A nanobody interface on a bacterial thioredoxin

The target was a thioredoxin from an unclassified Armatimonadota bacterium, a member of a family of small redox proteins. Its site combined a helical surface with the exposed edge of a β-sheet and the loops alongside them. All structures shown, and all gains, losses and neutral effects described, were computational estimates rather than measurements.

Target sequence: MSNPIIQLTTANFKSEVLDNETPILIDFWAPWCGPCRAMKPILAEVAETVAGKARIAQLNVDDEPEIASIFGISSIPTCYLMKGNRALTSFTGVLPPGEVASRILAKVDTV

Starting nanobody: QVQLQESGGGLVQAGGSLRLSCAAAGRTDGIKAVGWFRQAPGKEREFVGTMWFSDGSTYYADSVKGRFIISRDNAKNTVYLQMNSLKPEDTAVYYCAAIASDDPDVLFTFYWGQGTQVTVSS

A model of the two together, with the target as the first chain:
Amino acid sequence: MSNPIIQLTTANFKSEVLDNETPILIDFWAPWCGPCRAMKPILAEVAETVAGKARIAQLNVDDEPEIASIFGISSIPTCYLMKGNRALTSFTGVLPPGEVASRILAKVDTV
Amino acid sequence: QVQLQESGGGLVQAGGSLRLSCAAAGRTDGIKAVGWFRQAPGKEREFVGTMWFSDGSTYYADSVKGRFIISRDNAKNTVYLQMNSLKPEDTAVYYCAAIASDDPDVLFTFYWGQGTQVTVSS
Repeated sequence: MSNPIIQLTTANFKSEVLDNETPILIDFWAPWCGPCRAMKPILAEVAETVAGKARIAQLNVDDEPEIASIFGISSIPTCYLMKGNRALTSFTGVLPPGEVASRILAKVDTV
Repeated sequence: QVQLQESGGGLVQAGGSLRLSCAAAGRTDGIKAVGWFRQAPGKEREFVGTMWFSDGSTYYADSVKGRFIISRDNAKNTVYLQMNSLKPEDTAVYYCAAIASDDPDVLFTFYWGQGTQVTVSS
């Protein structure tokens, strides 16, 4: 199984997200954010669970403030599930891996 | 659906100014934000700035901060990019983009315009 966590930047955002119809969960985080660090192992587990249906990505809001601004990010961690140019759902805060995976899978089949 | 059309591009001397327009048509009542991007030949598309309609707040890329100003005319469903103190490095195709809540099944949809060429000669 290969569903590596994608590191999003301003440079690759369009090609990886907007121009790609495979759903992608984007974790908006920063190194100074304690709860954000808990998300990495959670997302690794989620990536295995949703392999073949959705991709997992992270975006460092300190390095990519332009993208964070577009999404209106006001607190972190915040996740958005995108499919192509559509934002399907979002959540703020740390959630258990099963809950994160459930939220992704609930939206993958409806759109 | 939302359609975006940019206009106002052209050739300008370094140090000069241009004002770009982004006209929105279709289901425009759901537009939440408009942003500007640009793409120079052989380069990836880069962010210029955004404006959120709820409070008029703006955010600009460092390379244009202080020189470019985003403004809005609600009556015409049009957003502007005023570009001052232009440099040859600003040469690019400029695209407007919008985030709109026009589909009840999603949080928002991201739309792109067609692009307008800006050329800054030295």

Numbering was sequential along each chain and followed no antibody scheme. In the starting model, the binder's CDR2 and framework lay against the target's helix around Ser69 and Ile70, while CDR3 paired with the strand around Ala87. Each mutant was built on and compared with the baseline, the best design so far, which stayed in place unless a mutant surpassed it.

The first mutant combined F108Y and T109N in CDR3. Phe108 had packed against the target's Phe71, Tyr80 and Ala87, with a backbone hydrogen bond to Ala87, and Thr109 had touched the target's Asn85. The modelled interface deteriorated sharply, and no reliable binding arrangement emerged. The added hydroxyl may have suited the nonpolar patch poorly, although the asparagine could also have been responsible.

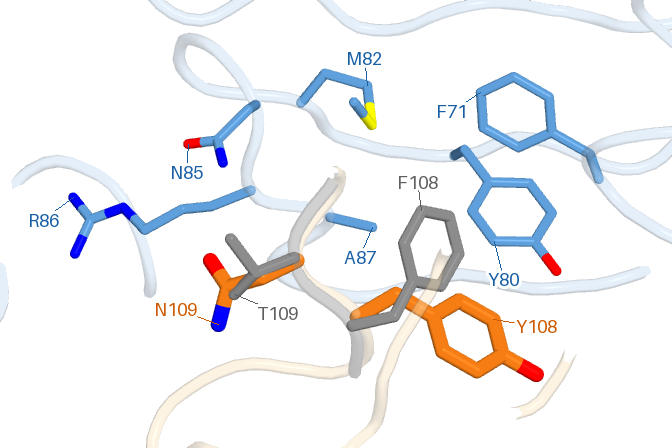
F108Y and T109N near the target's Phe71, Tyr80, Asn85 and Ala87, with old side chains gray, new ones orange and target residues blue. Here and below, any dashes link polar atoms that lie close in one sampled model; the text counts only contacts that most of the models share.

L107F was paired with F108L. Leu107 had lain across the target's Tyr80 and Ala87 through Ser90, sharing a backbone hydrogen bond with Ala87, as Phe108 did. The exchange was computed to be highly unfavorable, leaving the binder's position uncertain. Swapping the ring and the branched chain preserved composition but presumably spoiled the fit.

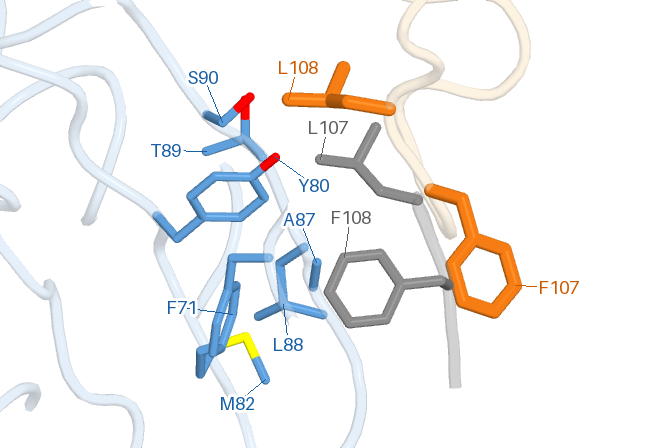
L107F and F108L beside the target's Phe71, Tyr80 and Ala87 through Ser90.

F108L was also tried with V106M, which replaced a valine resting on the target's Arg86. The modelled interface deteriorated greatly, again without a dependable structure. The shared replacement suggested that leucine could not fill the space of the Phe108 ring.

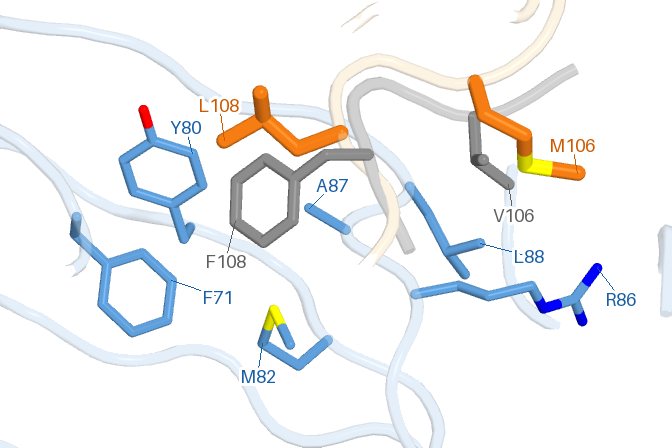
V106M and F108L near the target's Phe71, Tyr80, Arg86 and Ala87.

I99L and F110W altered both ends of CDR3. Ile99 had touched the target's Ile70, while Phe110 had packed on its Leu18, Ile70 and Asn85 and hydrogen-bonded to Asn85 through the backbone. The modelled interface improved, and this mutant became the baseline. Leu99 still met Ile70, and Trp110 kept the earlier contacts while also reaching the target's Phe13 and Phe71. The larger indole probably filled this hydrophobic hollow better, though the two replacements were not separated.

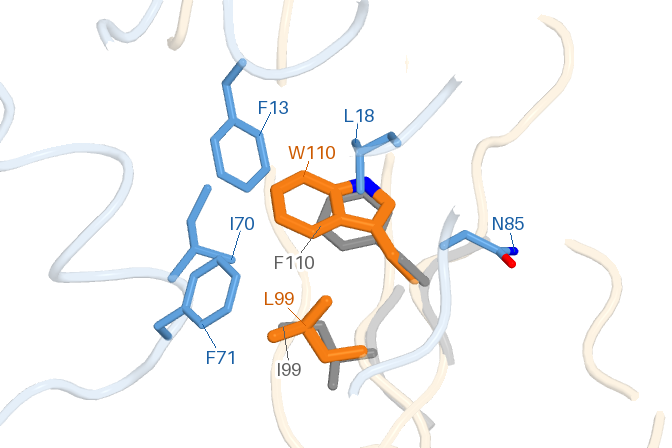
I99L and F110W among the target's Phe13, Leu18, Ile70, Phe71 and Asn85.

F108L was next joined by T109A. In the new baseline, Phe108 also reached the target's Met82, and Thr109 leaned on its Arg86. The pair was computed to be very unfavorable and gave no trustworthy complex, adding to the suspicion that position 108 needed its ring.

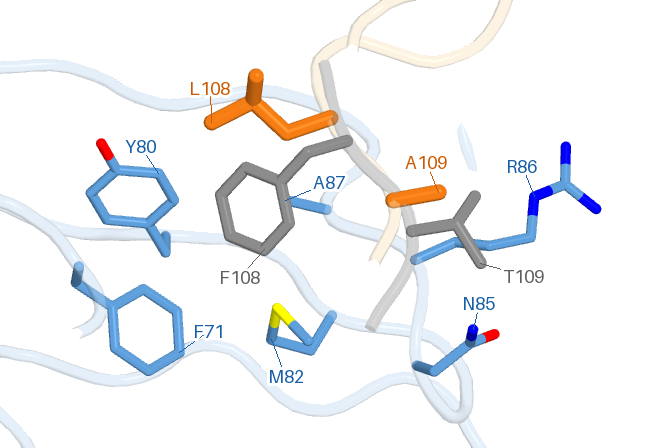
F108L and T109A near the target's Phe71, Tyr80, Met82 and Arg86.

W52Q and L107P affected separate loops. Trp52 of CDR2 had rested on the target's Phe71 and Gly72, and Leu107 on its edge strand. The combination was computed to be favorable and was carried forward. Gln52 hydrogen-bonded to the backbone of the target's Ser69 and Ile70. Pro107, lacking an amide hydrogen, lost the bond to Ala87 and touched only the target's Ala87, Leu88 and Thr89. The glutamine's bonds at the helix end may have outweighed that loss.

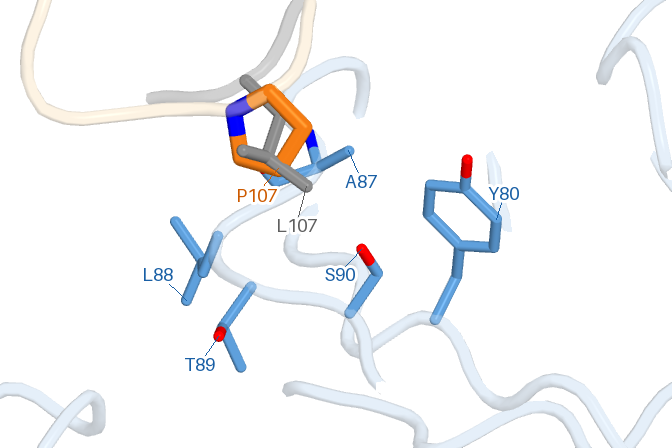
L107P against the target's Tyr80 and Ala87 through Ser90.

L99V and W110F shrank two side chains that met at the target's Ile70. The modelled interface deteriorated markedly. Both still touched Ile70, but Phe110 fell short of the target's Phe13, and the binder's Gln52 lost its bond to Ile70. This fitted a need for bulk in the hollow.

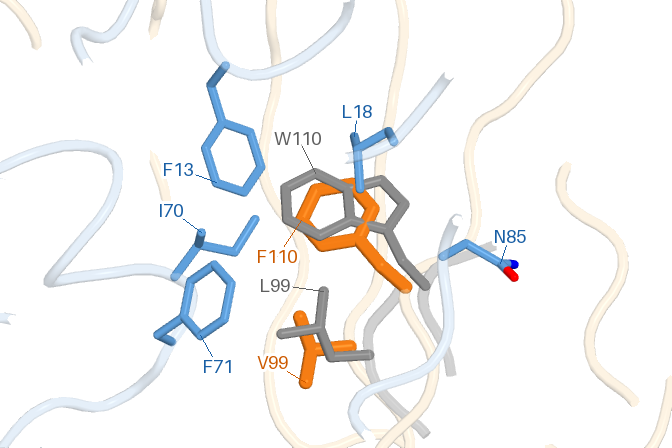
L99V and W110F near the target's Phe13, Leu18, Ile70 and Phe71.

Q52K and Y59R put positive charges into CDR2, where Gln52 had bonded to the target's backbone and Tyr59 had covered its Pro65, Glu66 and Ser69. They were computed to be strongly unfavorable, with no credible placement of the binder. Any attraction to Glu66 apparently failed to replace the amide's bonds and the ring's packing.

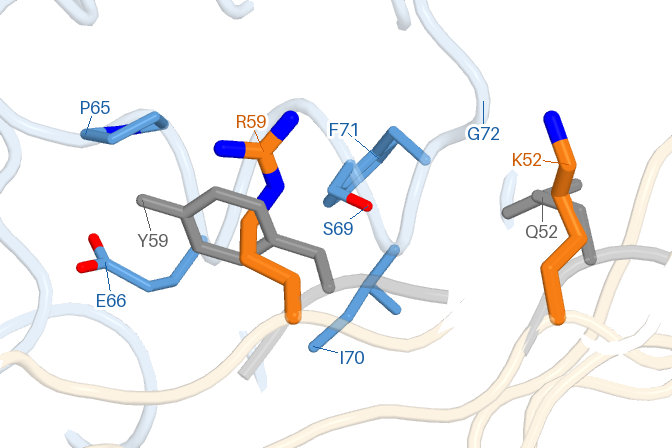
Q52K and Y59R along the target's Pro65, Glu66, Ser69 and Ile70.

L99R and T109R replaced residues touching the target's Ile70 and Asn85, respectively. A large deterioration of the modelled interface followed. Arg99 bonded to the backbone of Ile70 and packed on the target's Phe71, but Gln52 lost its own bond to Ile70, and Arg109 lay close to the target's Arg86. Charge repulsion and a charge amid nonpolar groups were both plausible costs.

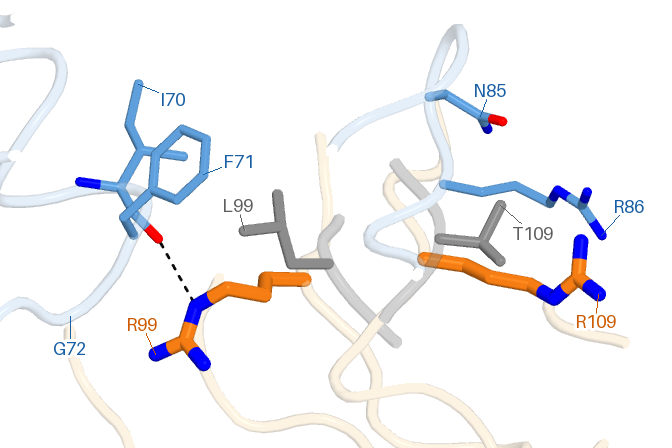
L99R and T109R near the target's Ile70, Phe71, Asn85 and Arg86.

V106T and T109N changed residues then resting on the target's Leu88 and Asn85. The result was computed to be very unfavorable. Both new side chains only grazed the target, suggesting that greater polarity had cost packing without supplying hydrogen bonds.

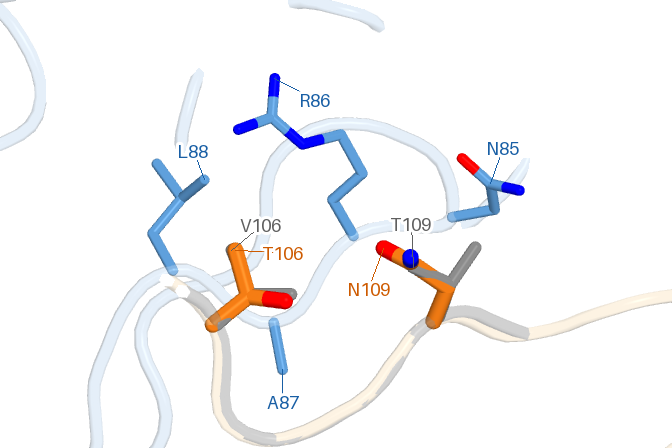
V106T and T109N beside the target's Asn85 through Leu88.

Y59E and L99M replaced the ring over the target's Pro65, Glu66 and Ser69 and the leucine on its Ile70. The modelled interface deteriorated severely, and no convincing complex formed. A carboxylate near Glu66 might have been repelled, while methionine's part remained unknown.

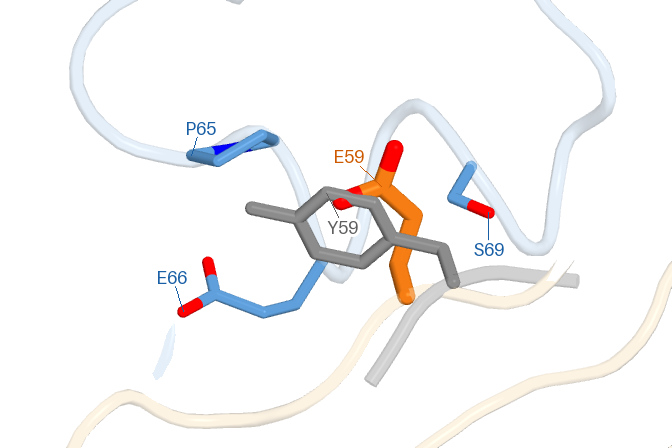
Y59E by the target's Pro65, Glu66 and Ser69.

V34A and T50V involved a CDR1 valine that merely brushed the target's Ile70 and a CDR2 threonine packed on its Ser69 and Ile70. The modelled interface was essentially unchanged, so neither was retained. Ala34 made no lasting contact, while Val50 kept the threonine's packing, implying that shape mattered more there than the hydroxyl.

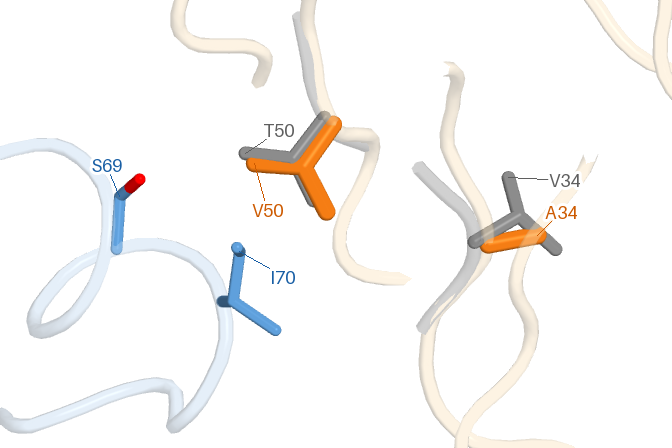
V34A and T50V near the target's Ser69 and Ile70.

Y59A and T109N removed the ring from the target's Pro65, Glu66 and Ser69 and altered the contact with its Asn85. Together they were computed to be highly unfavorable, and the binder could not be placed reliably. Lost aromatic packing was a likely cause, but T109N had appeared in other poor mutants too.

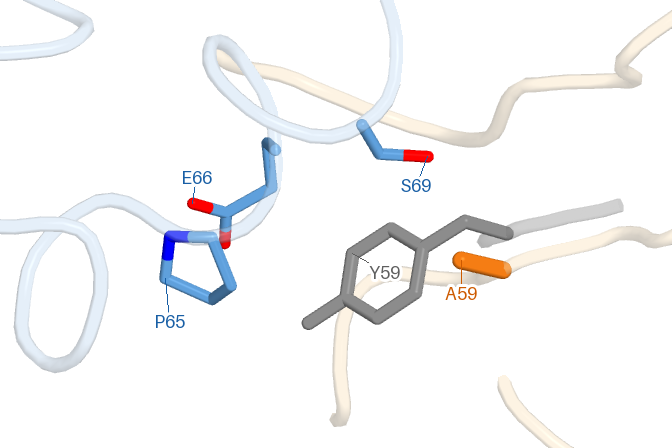
Y59A opposite the target's Pro65, Glu66 and Ser69.

L99I and D105T changed the leucine on the target's Ile70 and an aspartate only skimming its Leu88 and Lys107. The modelled interface deteriorated substantially. Ile99 still touched Ile70, although the binder's Phe37 no longer did, and Thr105 remained peripheral. These small shifts did not explain so large an effect.

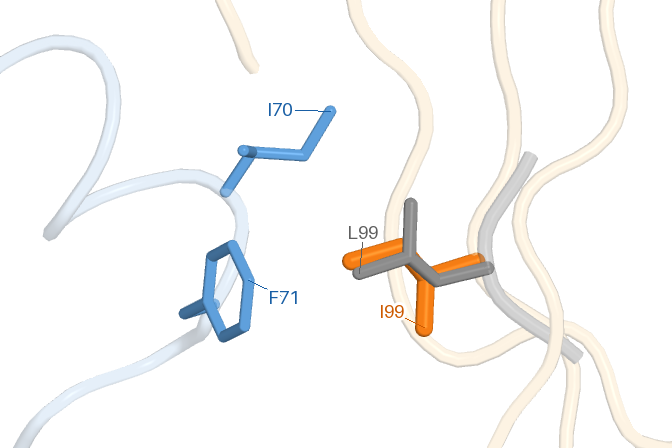
L99I next to the target's Ile70 and Phe71.

V34A returned with Y59W, trimming the valine near the target's Ile70 and enlarging the ring on its Pro65, Glu66 and Ser69. This was computed to be strongly unfavorable. Trp59 lost Glu66, and the binder's Phe37 lost Ile70. Since V34A had been tolerated alongside T50V, a poorly fitting indole was the likelier cause.

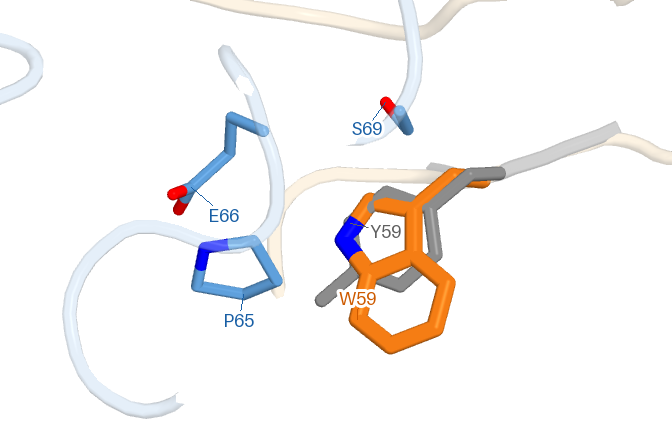
Y59W over the target's Pro65, Glu66 and Ser69.

P107L and T109E replaced the proline on the target's Ala87 through Thr89 and the threonine on its Asn85. The computed effect was about neutral, and the baseline stood. Leu107 regained the backbone bond to Ala87 and the packing on the target's Tyr80 and Ser90, and Glu109 formed a salt bridge with its Arg86. Why these additions brought no gain was unclear.

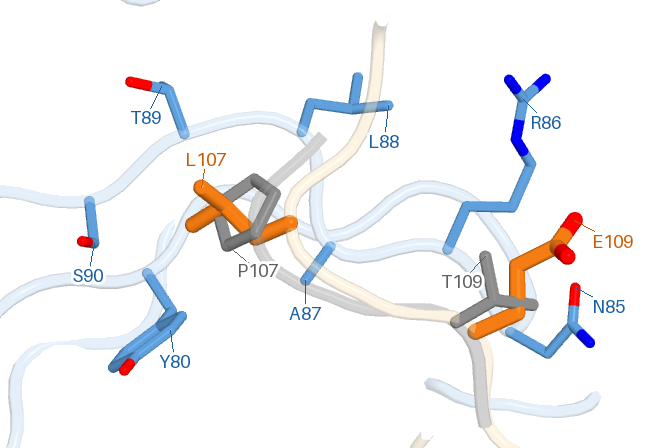
P107L and T109E along the target's Tyr80, Arg86, Ala87 and Ser90.

K32R and P107I changed a CDR1 lysine with no persistent target contact and the same proline on the edge strand. The modelled interface improved, and both were kept. Arg32 hydrogen-bonded to the target's Tyr80 and to the backbone of its Phe71. Ile107 restored the bond to Ala87 and the packing from Tyr80 to Ser90. Leucine had made those same contacts without a net gain, so the arginine may have contributed, though neither replacement was tested alone.

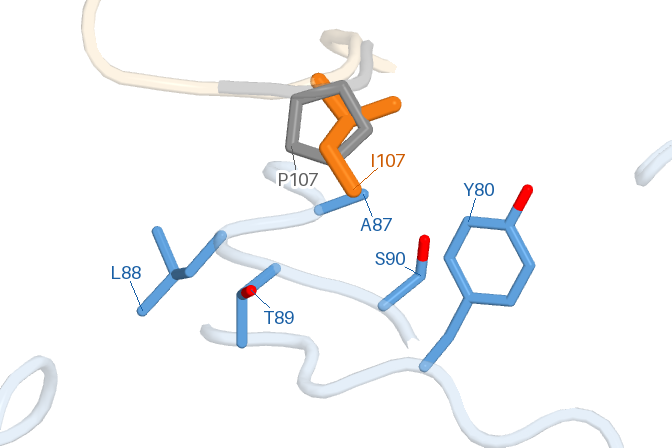
P107I against the target's Tyr80 and Ala87 through Ser90.

That mutant was the best overall. It differed from the start by K32R, W52Q, I99L, L107I and F110W, and its interface was confidently modelled and computed to be far more favorable.

Final nanobody: QVQLQESGGGLVQAGGSLRLSCAAAGRTDGIRAVGWFRQAPGKEREFVGTMQFSDGSTYYADSVKGRFIISRDNAKNTVYLQMNSLKPEDTAVYYCAALASDDPDVIFTWYWGQGTQVTVSS

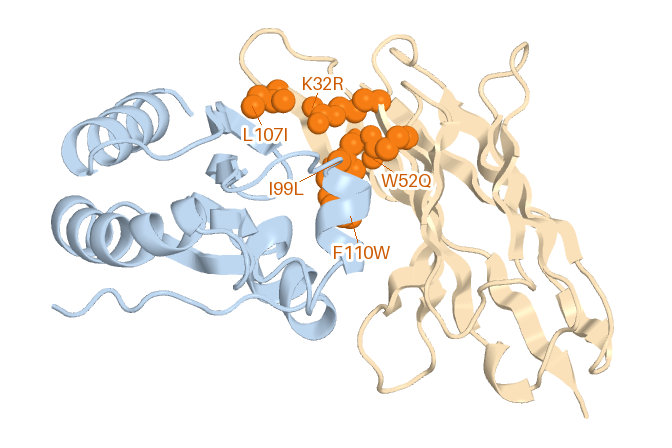
The final complex, with the target pale blue, the binder pale orange and side chains that differ from the start as orange spheres.

The predictions favored a binder whose CDR3 backbone paired with the target's Asn85 and Ala87 and whose nonpolar side chains covered the adjoining surface. That meant phenylalanine at binder position 108, tryptophan at 110, leucine at 99 and a branched aliphatic residue at 107, although proline was tolerated there. Tyr59 suited the target's helix, and Gln52 and Arg32 supplied hydrogen bonds to backbone near its end. Because replacements came in pairs, the warnings were also inferences: the models argued against replacing Phe108 or Tyr59, shrinking Trp110, putting charge at 99, and placing asparagine or a positive charge at 109, beside the target's Arg86.